User: How does a small protein grip a site where charged and greasy side chains sit side by side? The target is an archaeal ribosomal-protein-alanine N-acetyltransferase, and the binder is a 92-residue minibinder.

Target: MIRKAKMQDLEELCRIEKLCFKRERYSKEFIFHLLESPDIYSFVFEENKRIVGSVIISFHRNTARIISIAVHPSHRKKRIGKKLLDSAEEKAKQSNIRSIVLEVSTENKDAVKFYLSNKYKIAGLIKDYYGAGRDAYRMSKKL

Starting binder: MIEELTRKVEEKVREELGDDVDIEIKVFPMQRHVDLEDEEDYSEGYRLVFHVYTEDHEFAIVAEPLGNGEYILRIHNLTTKKHKIERIRLSQ

The two are predicted to dock like this:
Amino acid sequence: MIRKAKMQDLEELCRIEKLCFKRERYSKEFIFHLLESPDIYSFVFEENKRIVGSVIISFHRNTARIISIAVHPSHRKKRIGKKLLDSAEEKAKQSNIRSIVLEVSTENKDAVKFYLSNKYKIAGLIKDYYGAGRDAYRMSKKL
Amino acid sequence: MIEELTRKVEEKVREELGDDVDIEIKVFPMQRHVDLEDEEDYSEGYRLVFHVYTEDHEFAIVAEPLGNGEYILRIHNLTTKKHKIERIRLSQ
Repeated sequence: MIRKAKMQDLEELCRIEKLCFKRERYSKEFIFHLLESPDIYSFVFEENKRIVGSVIISFHRNTARIISIAVHPSHRKKRIGKKLLDSAEEKAKQSNIRSIVLEVSTENKDAVKFYLSNKYKIAGLIKDYYGAGRDAYRMSKKL
Repeated sequence: MIEELTRKVEEKVREELGDDVDIEIKVFPMQRHVDLEDEEDYSEGYRLVFHVYTEDHEFAIVAEPLGNGEYILRIHNLTTKKHKIERIRLSQ
């Protein structure tokens, strides 16, 4: 079941963070900051009263930016990520967002394919975004 | 700490664009996505990304801590497609 994240989800989101990411883990303080920010929307996929996936999206004017998508390793079915993305896109449409953008490592081929299959386009390259020699694609989708 | 980094980020944007520009800044941890297969990179998530908007320009500025209050700023002007790297030190 997908629902909007709440501040009371903080500990569960920290748990998912540890399970999903070896690197670039958000600290509890960062997650708290994201949850209390008025222009940031987060949705969670809840199963058996546990959070098994999340998406974080930020709105600025008529553009939304995907900050994070995470799916619990033991629940990485192809459709949980898509369901989370669809919910974020629907919220963006309801909020008069014209386009969605994101940055993703050029080395993260699975994520790039995921976004391509969801009608996102590669709109540019940001050299050294993740560090020396670690480039990012800027990807976008018109809503 | 985020506040002081934000002030430094604003300073660097004004160095490039001048003091008489309106600046909006959004701060996020470095972005991550589903099915990351990266085996080795940096340890715990410590990088912040500042998205900076002005009337004519957009920046993405990545702040990477070096320890002892020092940071590397990777300043990407997404409009001009130029970037530069600056080392800064916070007052703490």

Expert: It has to cover the greasy patches while finding partners for the polar groups it buries. No binder here has been made or tested, so every structure and binding effect is a prediction.

User: Is the E40R/D41E variant a tighter or looser binder than the start?

Expert: Neither; predicted affinity is about the same, so the start remains the running best. In the binder's loop, R40 settles against target R23, and E41 sheds the aspartate's unfavorable closeness to target E24. Binder Y53 loses its hydrogen bond to target R65, which may offset those gains.

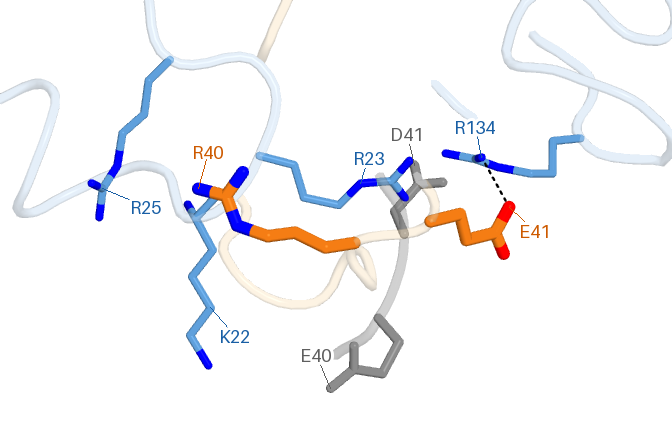
E40R/D41E near target K22, R23, R25 and R134, with the old binder overlaid on the new pose, old side chains gray, new ones orange and target residues blue. Each close-up shows one of several predicted models, with close polar atoms joined by dashes; the text counts only contacts that most of the models share.

User: Does the binder do worse after F28V/R47N/H51D?

Expert: Yes, it is predicted to bind worse, with no reliable placement on the target. The swaps remove F28's packing on target I40 and I67, R47's salt bridge to target E24, and H51's contact with target R65. Any of them could be responsible.

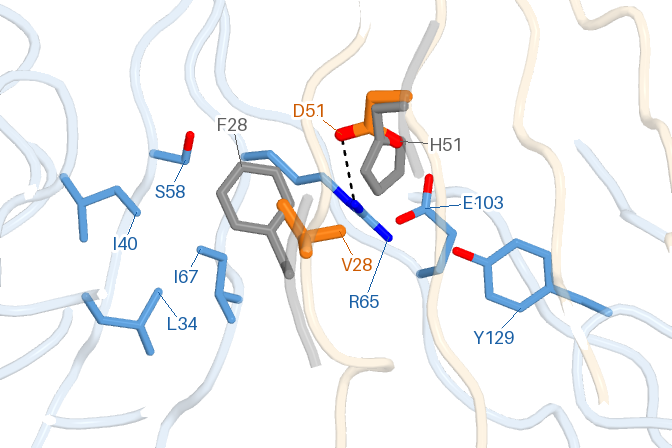
F28V and H51D with target I40, S58, R65 and I67.

User: Describe how R32Q/H51D/L78D binds compared with the running best.

Expert: More weakly, in the prediction, and its pose is uncertain. Binder R32 forms a salt bridge with target E17 and hydrogen-bonds to Y26 and S68; glutamine is shorter and uncharged. L78D also puts a charge where leucine touched target I126, and H51D recurs, so the cause stays open.

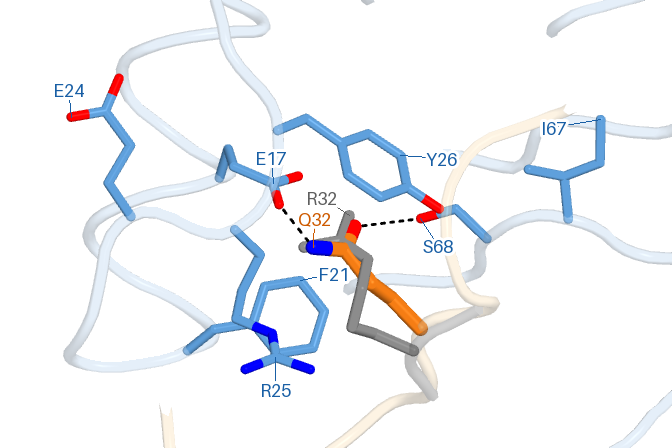
R32Q with target E17, F21, E24, Y26 and S68.

User: With E37L/D41E/E44P, would the complex be more or less stable?

Expert: About equally stable as modelled, so the start stays. L37 only grazes target R76 and N108, while E41 and P44 find no lasting partner. These loop positions did little before, which probably explains the tolerance.

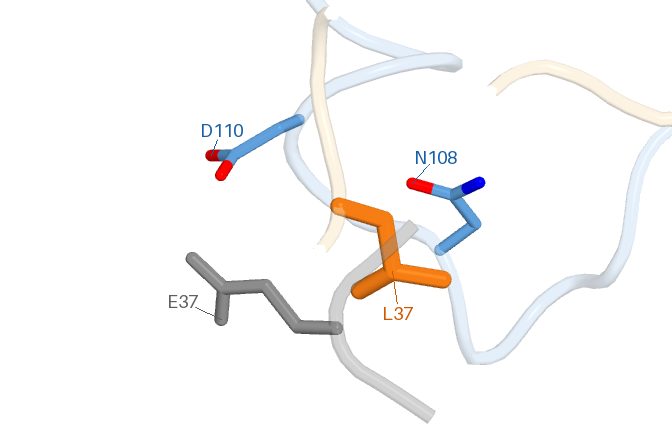
E37L near target N108 and D110.

User: M30L/Y46A: keep or toss?

Expert: Keep; predicted binding improves, making this the running best. L30 preserves methionine's contacts with target E24, Y129 and Y130. Where Y46 hardly reached the target, A46 lies against E24, Y26 and F30 and pairs its backbone with R25. The smaller side chain plausibly lets the loop approach, though neither swap is tried alone.

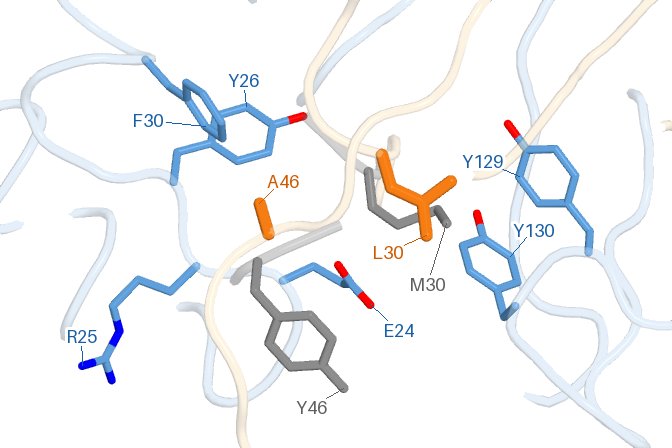
M30L/Y46A with target E24, R25, Y26, F30, Y129 and Y130.

User: Is A46W/L48W tighter or looser than that?

Expert: Looser, by prediction. W46 trades alanine's snug fit for a glancing touch on target S27, W48 loses leucine's contact with target F30, and the binder shifts. Two indole rings seem too bulky here.

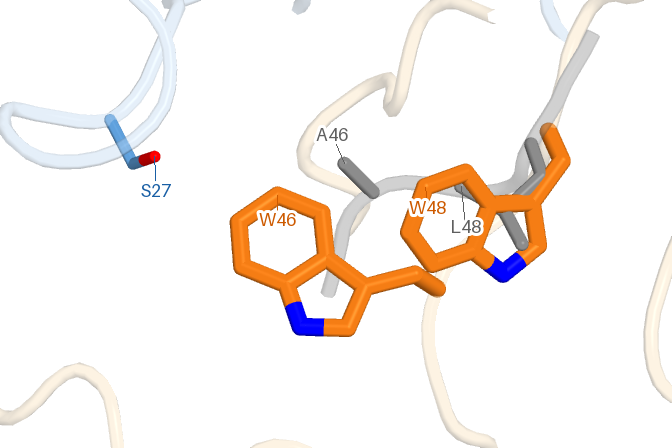
A46W/L48W near target S27, with the old binder overlaid on the new pose.

User: Is binding worse after H51T/L78V?

Expert: Yes, it is expected to be worse. Histidine lay against target R65 and hydrogen-bonded to it, whereas T51 seems too short to do either well. V78 contacts target R138 instead of I126, and binder A46 loses its backbone pairing with target R25.

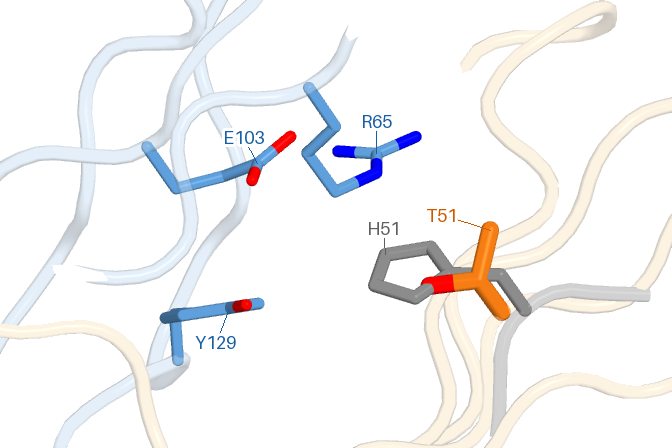
H51T with target R65, E103 and Y129.

User: How does F28H/E39P/H51F compare?

Expert: It is predicted to bind more tightly and becomes the running best. F51 rests on target R65 and E103, and an aromatic face suits arginine's flat, charged end. H28 keeps target I67 but gives up I40 and S58, while P39 stays peripheral. F51 is a plausible contributor, but the three swaps are not separated.

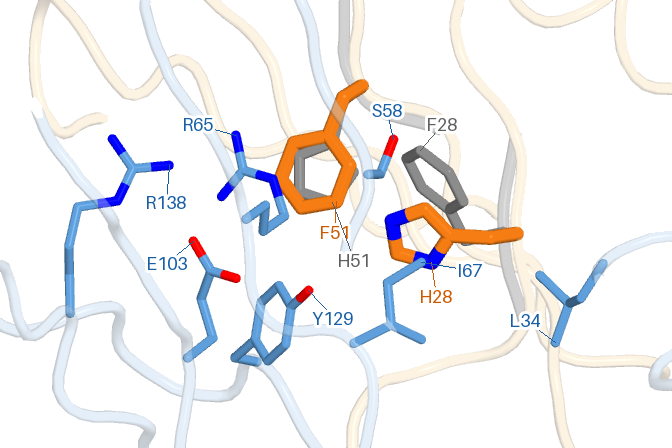
F28H and H51F with target S58, R65, I67 and E103.

User: Would H33Y/H83I make the complex more or less stable?

Expert: More stable as computed, so both swaps carry forward. Binder H33 sat among target I66, L102, V104 and Y115. The larger Y33 lies instead against S105, Y130 and R134, hydrogen-bonding to E107. I83 gives up a hydrogen bond to target D128. With so much lost, the contacts do not clearly explain the gain.

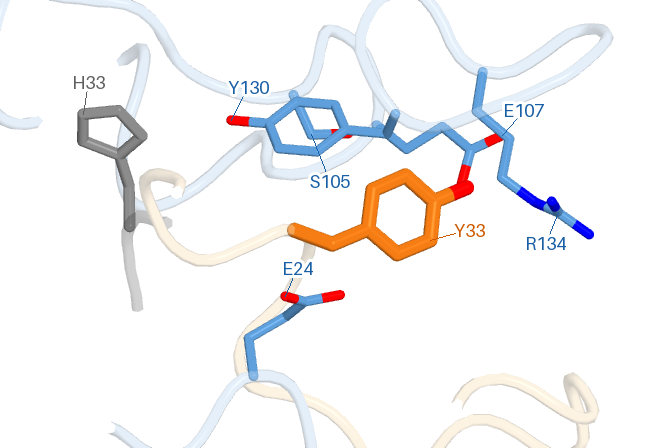
H33Y with target S105, E107, Y130 and R134, the old binder overlaid on the new pose.

User: Keep or toss Y33L/R47V?

Expert: Toss; predicted binding worsens sharply, and no trustworthy pose emerges. Leucine cannot make tyrosine's hydrogen bond to target E107, nor valine R47's salt bridge to target E24. Both variants lacking R47 lose a clear pose, which suggests it matters, although each carries other swaps.

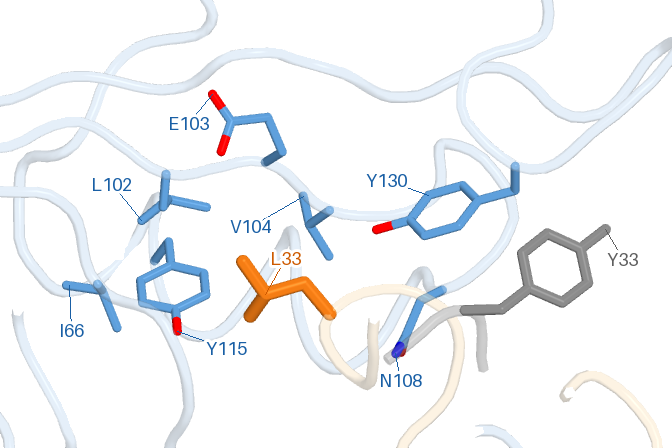
Y33L overlaid on the earlier design's pose, with target I66, L102, V104 and Y115.

User: Is E24Q/E44A tighter or looser?

Expert: Much looser, by prediction. Binder Q24 still hydrogen-bonds to target H60 but lacks the charge for a salt bridge with R61. A44 loses a backbone bond to target E24, and binder R32 lets go of target S68. These losses probably add up.

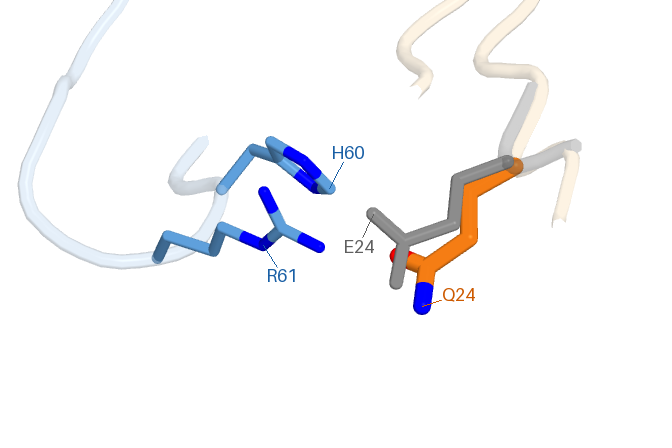
Binder E24Q with target H60 and R61.

User: Does E40Q/H76Y bind worse than the running best?

Expert: Yes, far worse in the prediction. Q40 stays marginal. Y76 keeps histidine's contact with target I126 and adds hydrogen bonds to the backbone of K127, D128 and Y129. But the binder shifts, parting its E24 from target R61 and its R32 from target S68. The local gains apparently cost the wider fit.

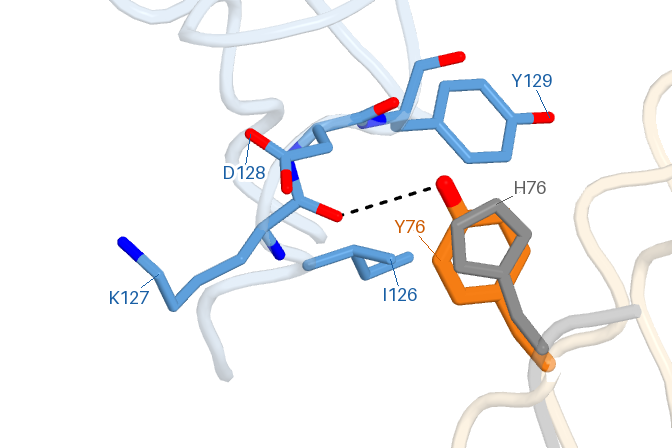
H76Y with target I126, K127, D128 and Y129.

User: Describe the binding of E40D/F51W/E58Q.

Expert: It is predicted to be far weaker. W51 keeps phenylalanine's partners and adds target Y129, while D40 holds nothing steadily. Neutral Q58 forfeits the salt bridges to target R65 and R138, and binder Y53 loses its bond to R65. Lost charge pairing is a likely cause, though tryptophan's bulk may contribute.

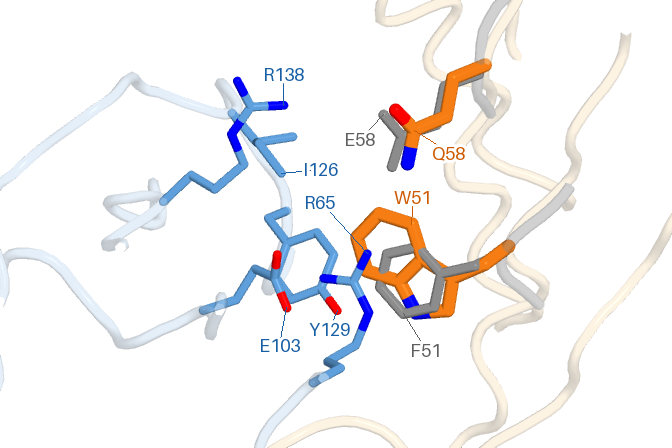
F51W and E58Q with target R65, E103, Y129 and R138.

User: More or less stable with Y33H/V34L?

Expert: More stable in the model, giving a new running best. Binder H33 returns to the pocket of target I66, L102 and V104, hydrogen-bonding to Y115 and the backbone of E103. Where valine only skimmed the surface, binder L34 nestles against target I69, V71 and F114 and pairs with I69's backbone. Since the earlier move to tyrosine also came with a gain, histidine may pay off mainly alongside this leucine.

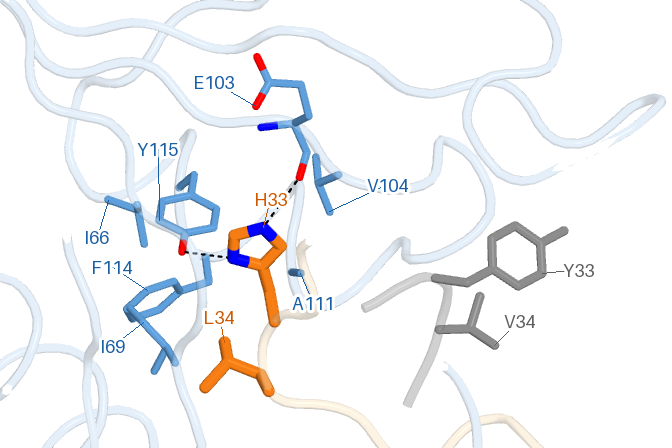
Y33H/V34L with target I66, I69, V104, F114 and Y115, the old binder overlaid on the new pose.

User: And P29I/R32M, keep or toss?

Expert: Toss; predicted binding falls steeply. Methionine has neither arginine's charge nor its hydrogen-bond donors, and M32 abandons target E17, Y26 and S68 for Y130. I29 loses proline's contacts with target F30 and L34. Binder Q31 reaches target E17 in the shifted pose, apparently without compensating.

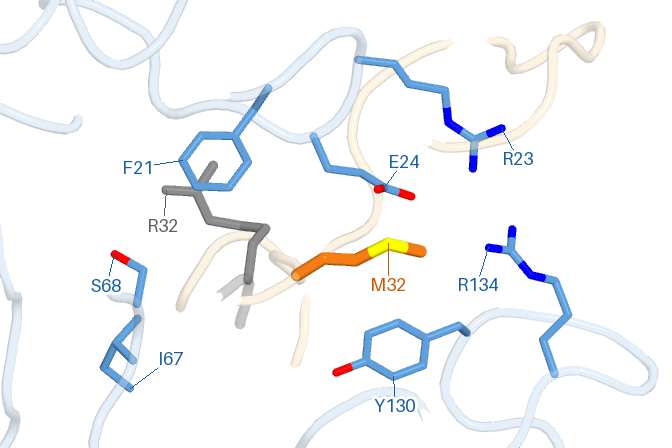
R32M with target F21, E24, S68 and Y130.

User: Is Q31E/D38E a tighter or looser binder?

Expert: Looser, as computed. Q31 hydrogen-bonded to target E103, whereas E31 puts a negative charge beside that carboxylate, and repulsion is the likely cost. E38 gains contact with target R23, but binder E40 and E44 lose backbone bonds to target K22.

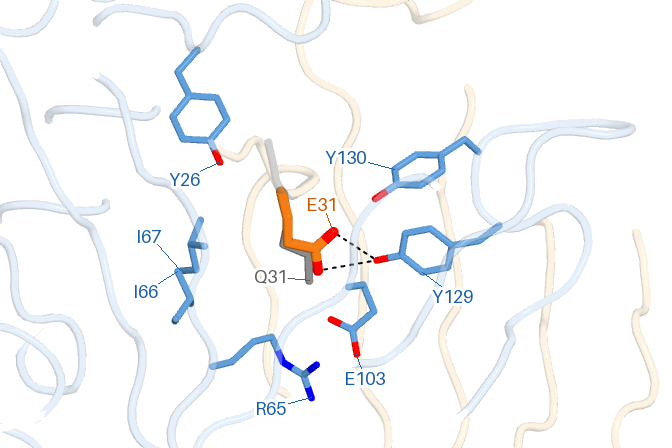
Q31E with target I67, E103, Y129 and Y130.

User: Does K26I/R32D/E37D bind worse?

Expert: Yes, it is predicted to bind much worse, from a displaced pose. D32 reverses the charge that paired with target E17 and only brushes R23 and R25. I26 still touches target H60 but loses lysine's salt bridge to D39. Position 37 has no steady partner either way, so the two lost positive charges are the likelier cause.

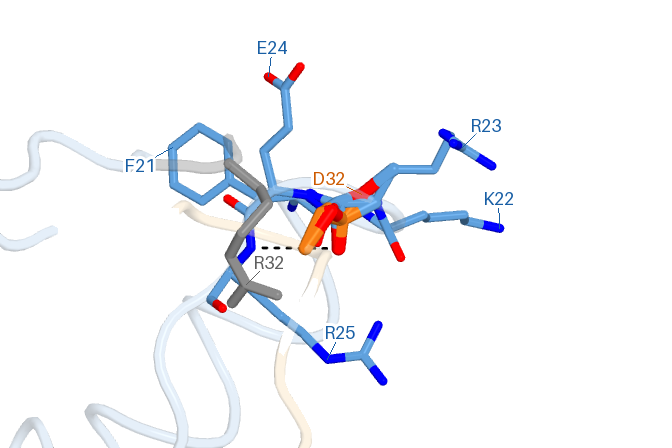
R32D near target F21, R23, E24 and R25, with the old binder overlaid on the new pose.

User: Which design is best overall?

Expert: The Y33H/V34L variant, which differs from the start by F28H/M30L/V34L/E39P/Y46A/H51F/H83I. Its predicted binding is far better, and its interface is modelled with confidence.

Final binder: MIEELTRKVEEKVREELGDDVDIEIKVHPLQRHLDLEDPEDYSEGARLVFFVYTEDHEFAIVAEPLGNGEYILRIHNLTTKKIKIERIRLSQ

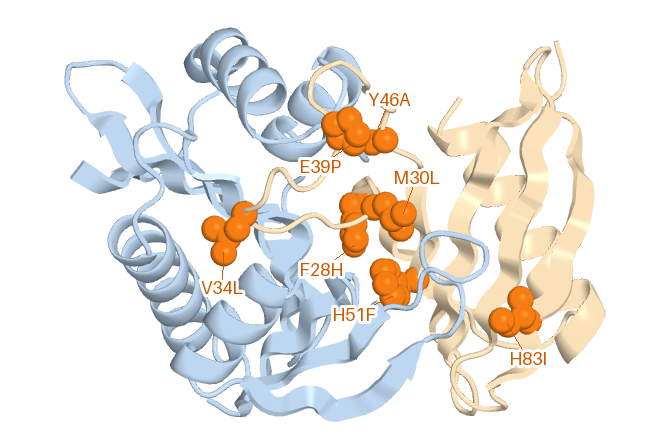
The final complex, with the target pale blue, the binder pale orange and side chains that differ from the start as orange spheres.

User: So what does this target want from a binder?

Expert: The predictions favor a closely fitted loop at binder positions 30 to 34: leucine at 30 against target Y129 and Y130, a neutral amide at 31 beside E103, arginine at 32 reaching E17, and histidine at 33 paired with leucine at 34 against the hydrophobic residues around V104 and I69.

Around that loop they favor a small residue at binder 46, phenylalanine at 51 and matched charges: binder E24 with target R61, K26 with target D39, R47 with target E24, and E58 with target R65 and R138. Binder positions 37 and 41 look tolerant.

They disfavor neutralizing or reversing those charges, an acid at 31, tryptophans at 46 and 48, short polar residues at 51, and tyrosine at 76. Because the swaps came in groups, each single-position preference remains an inference.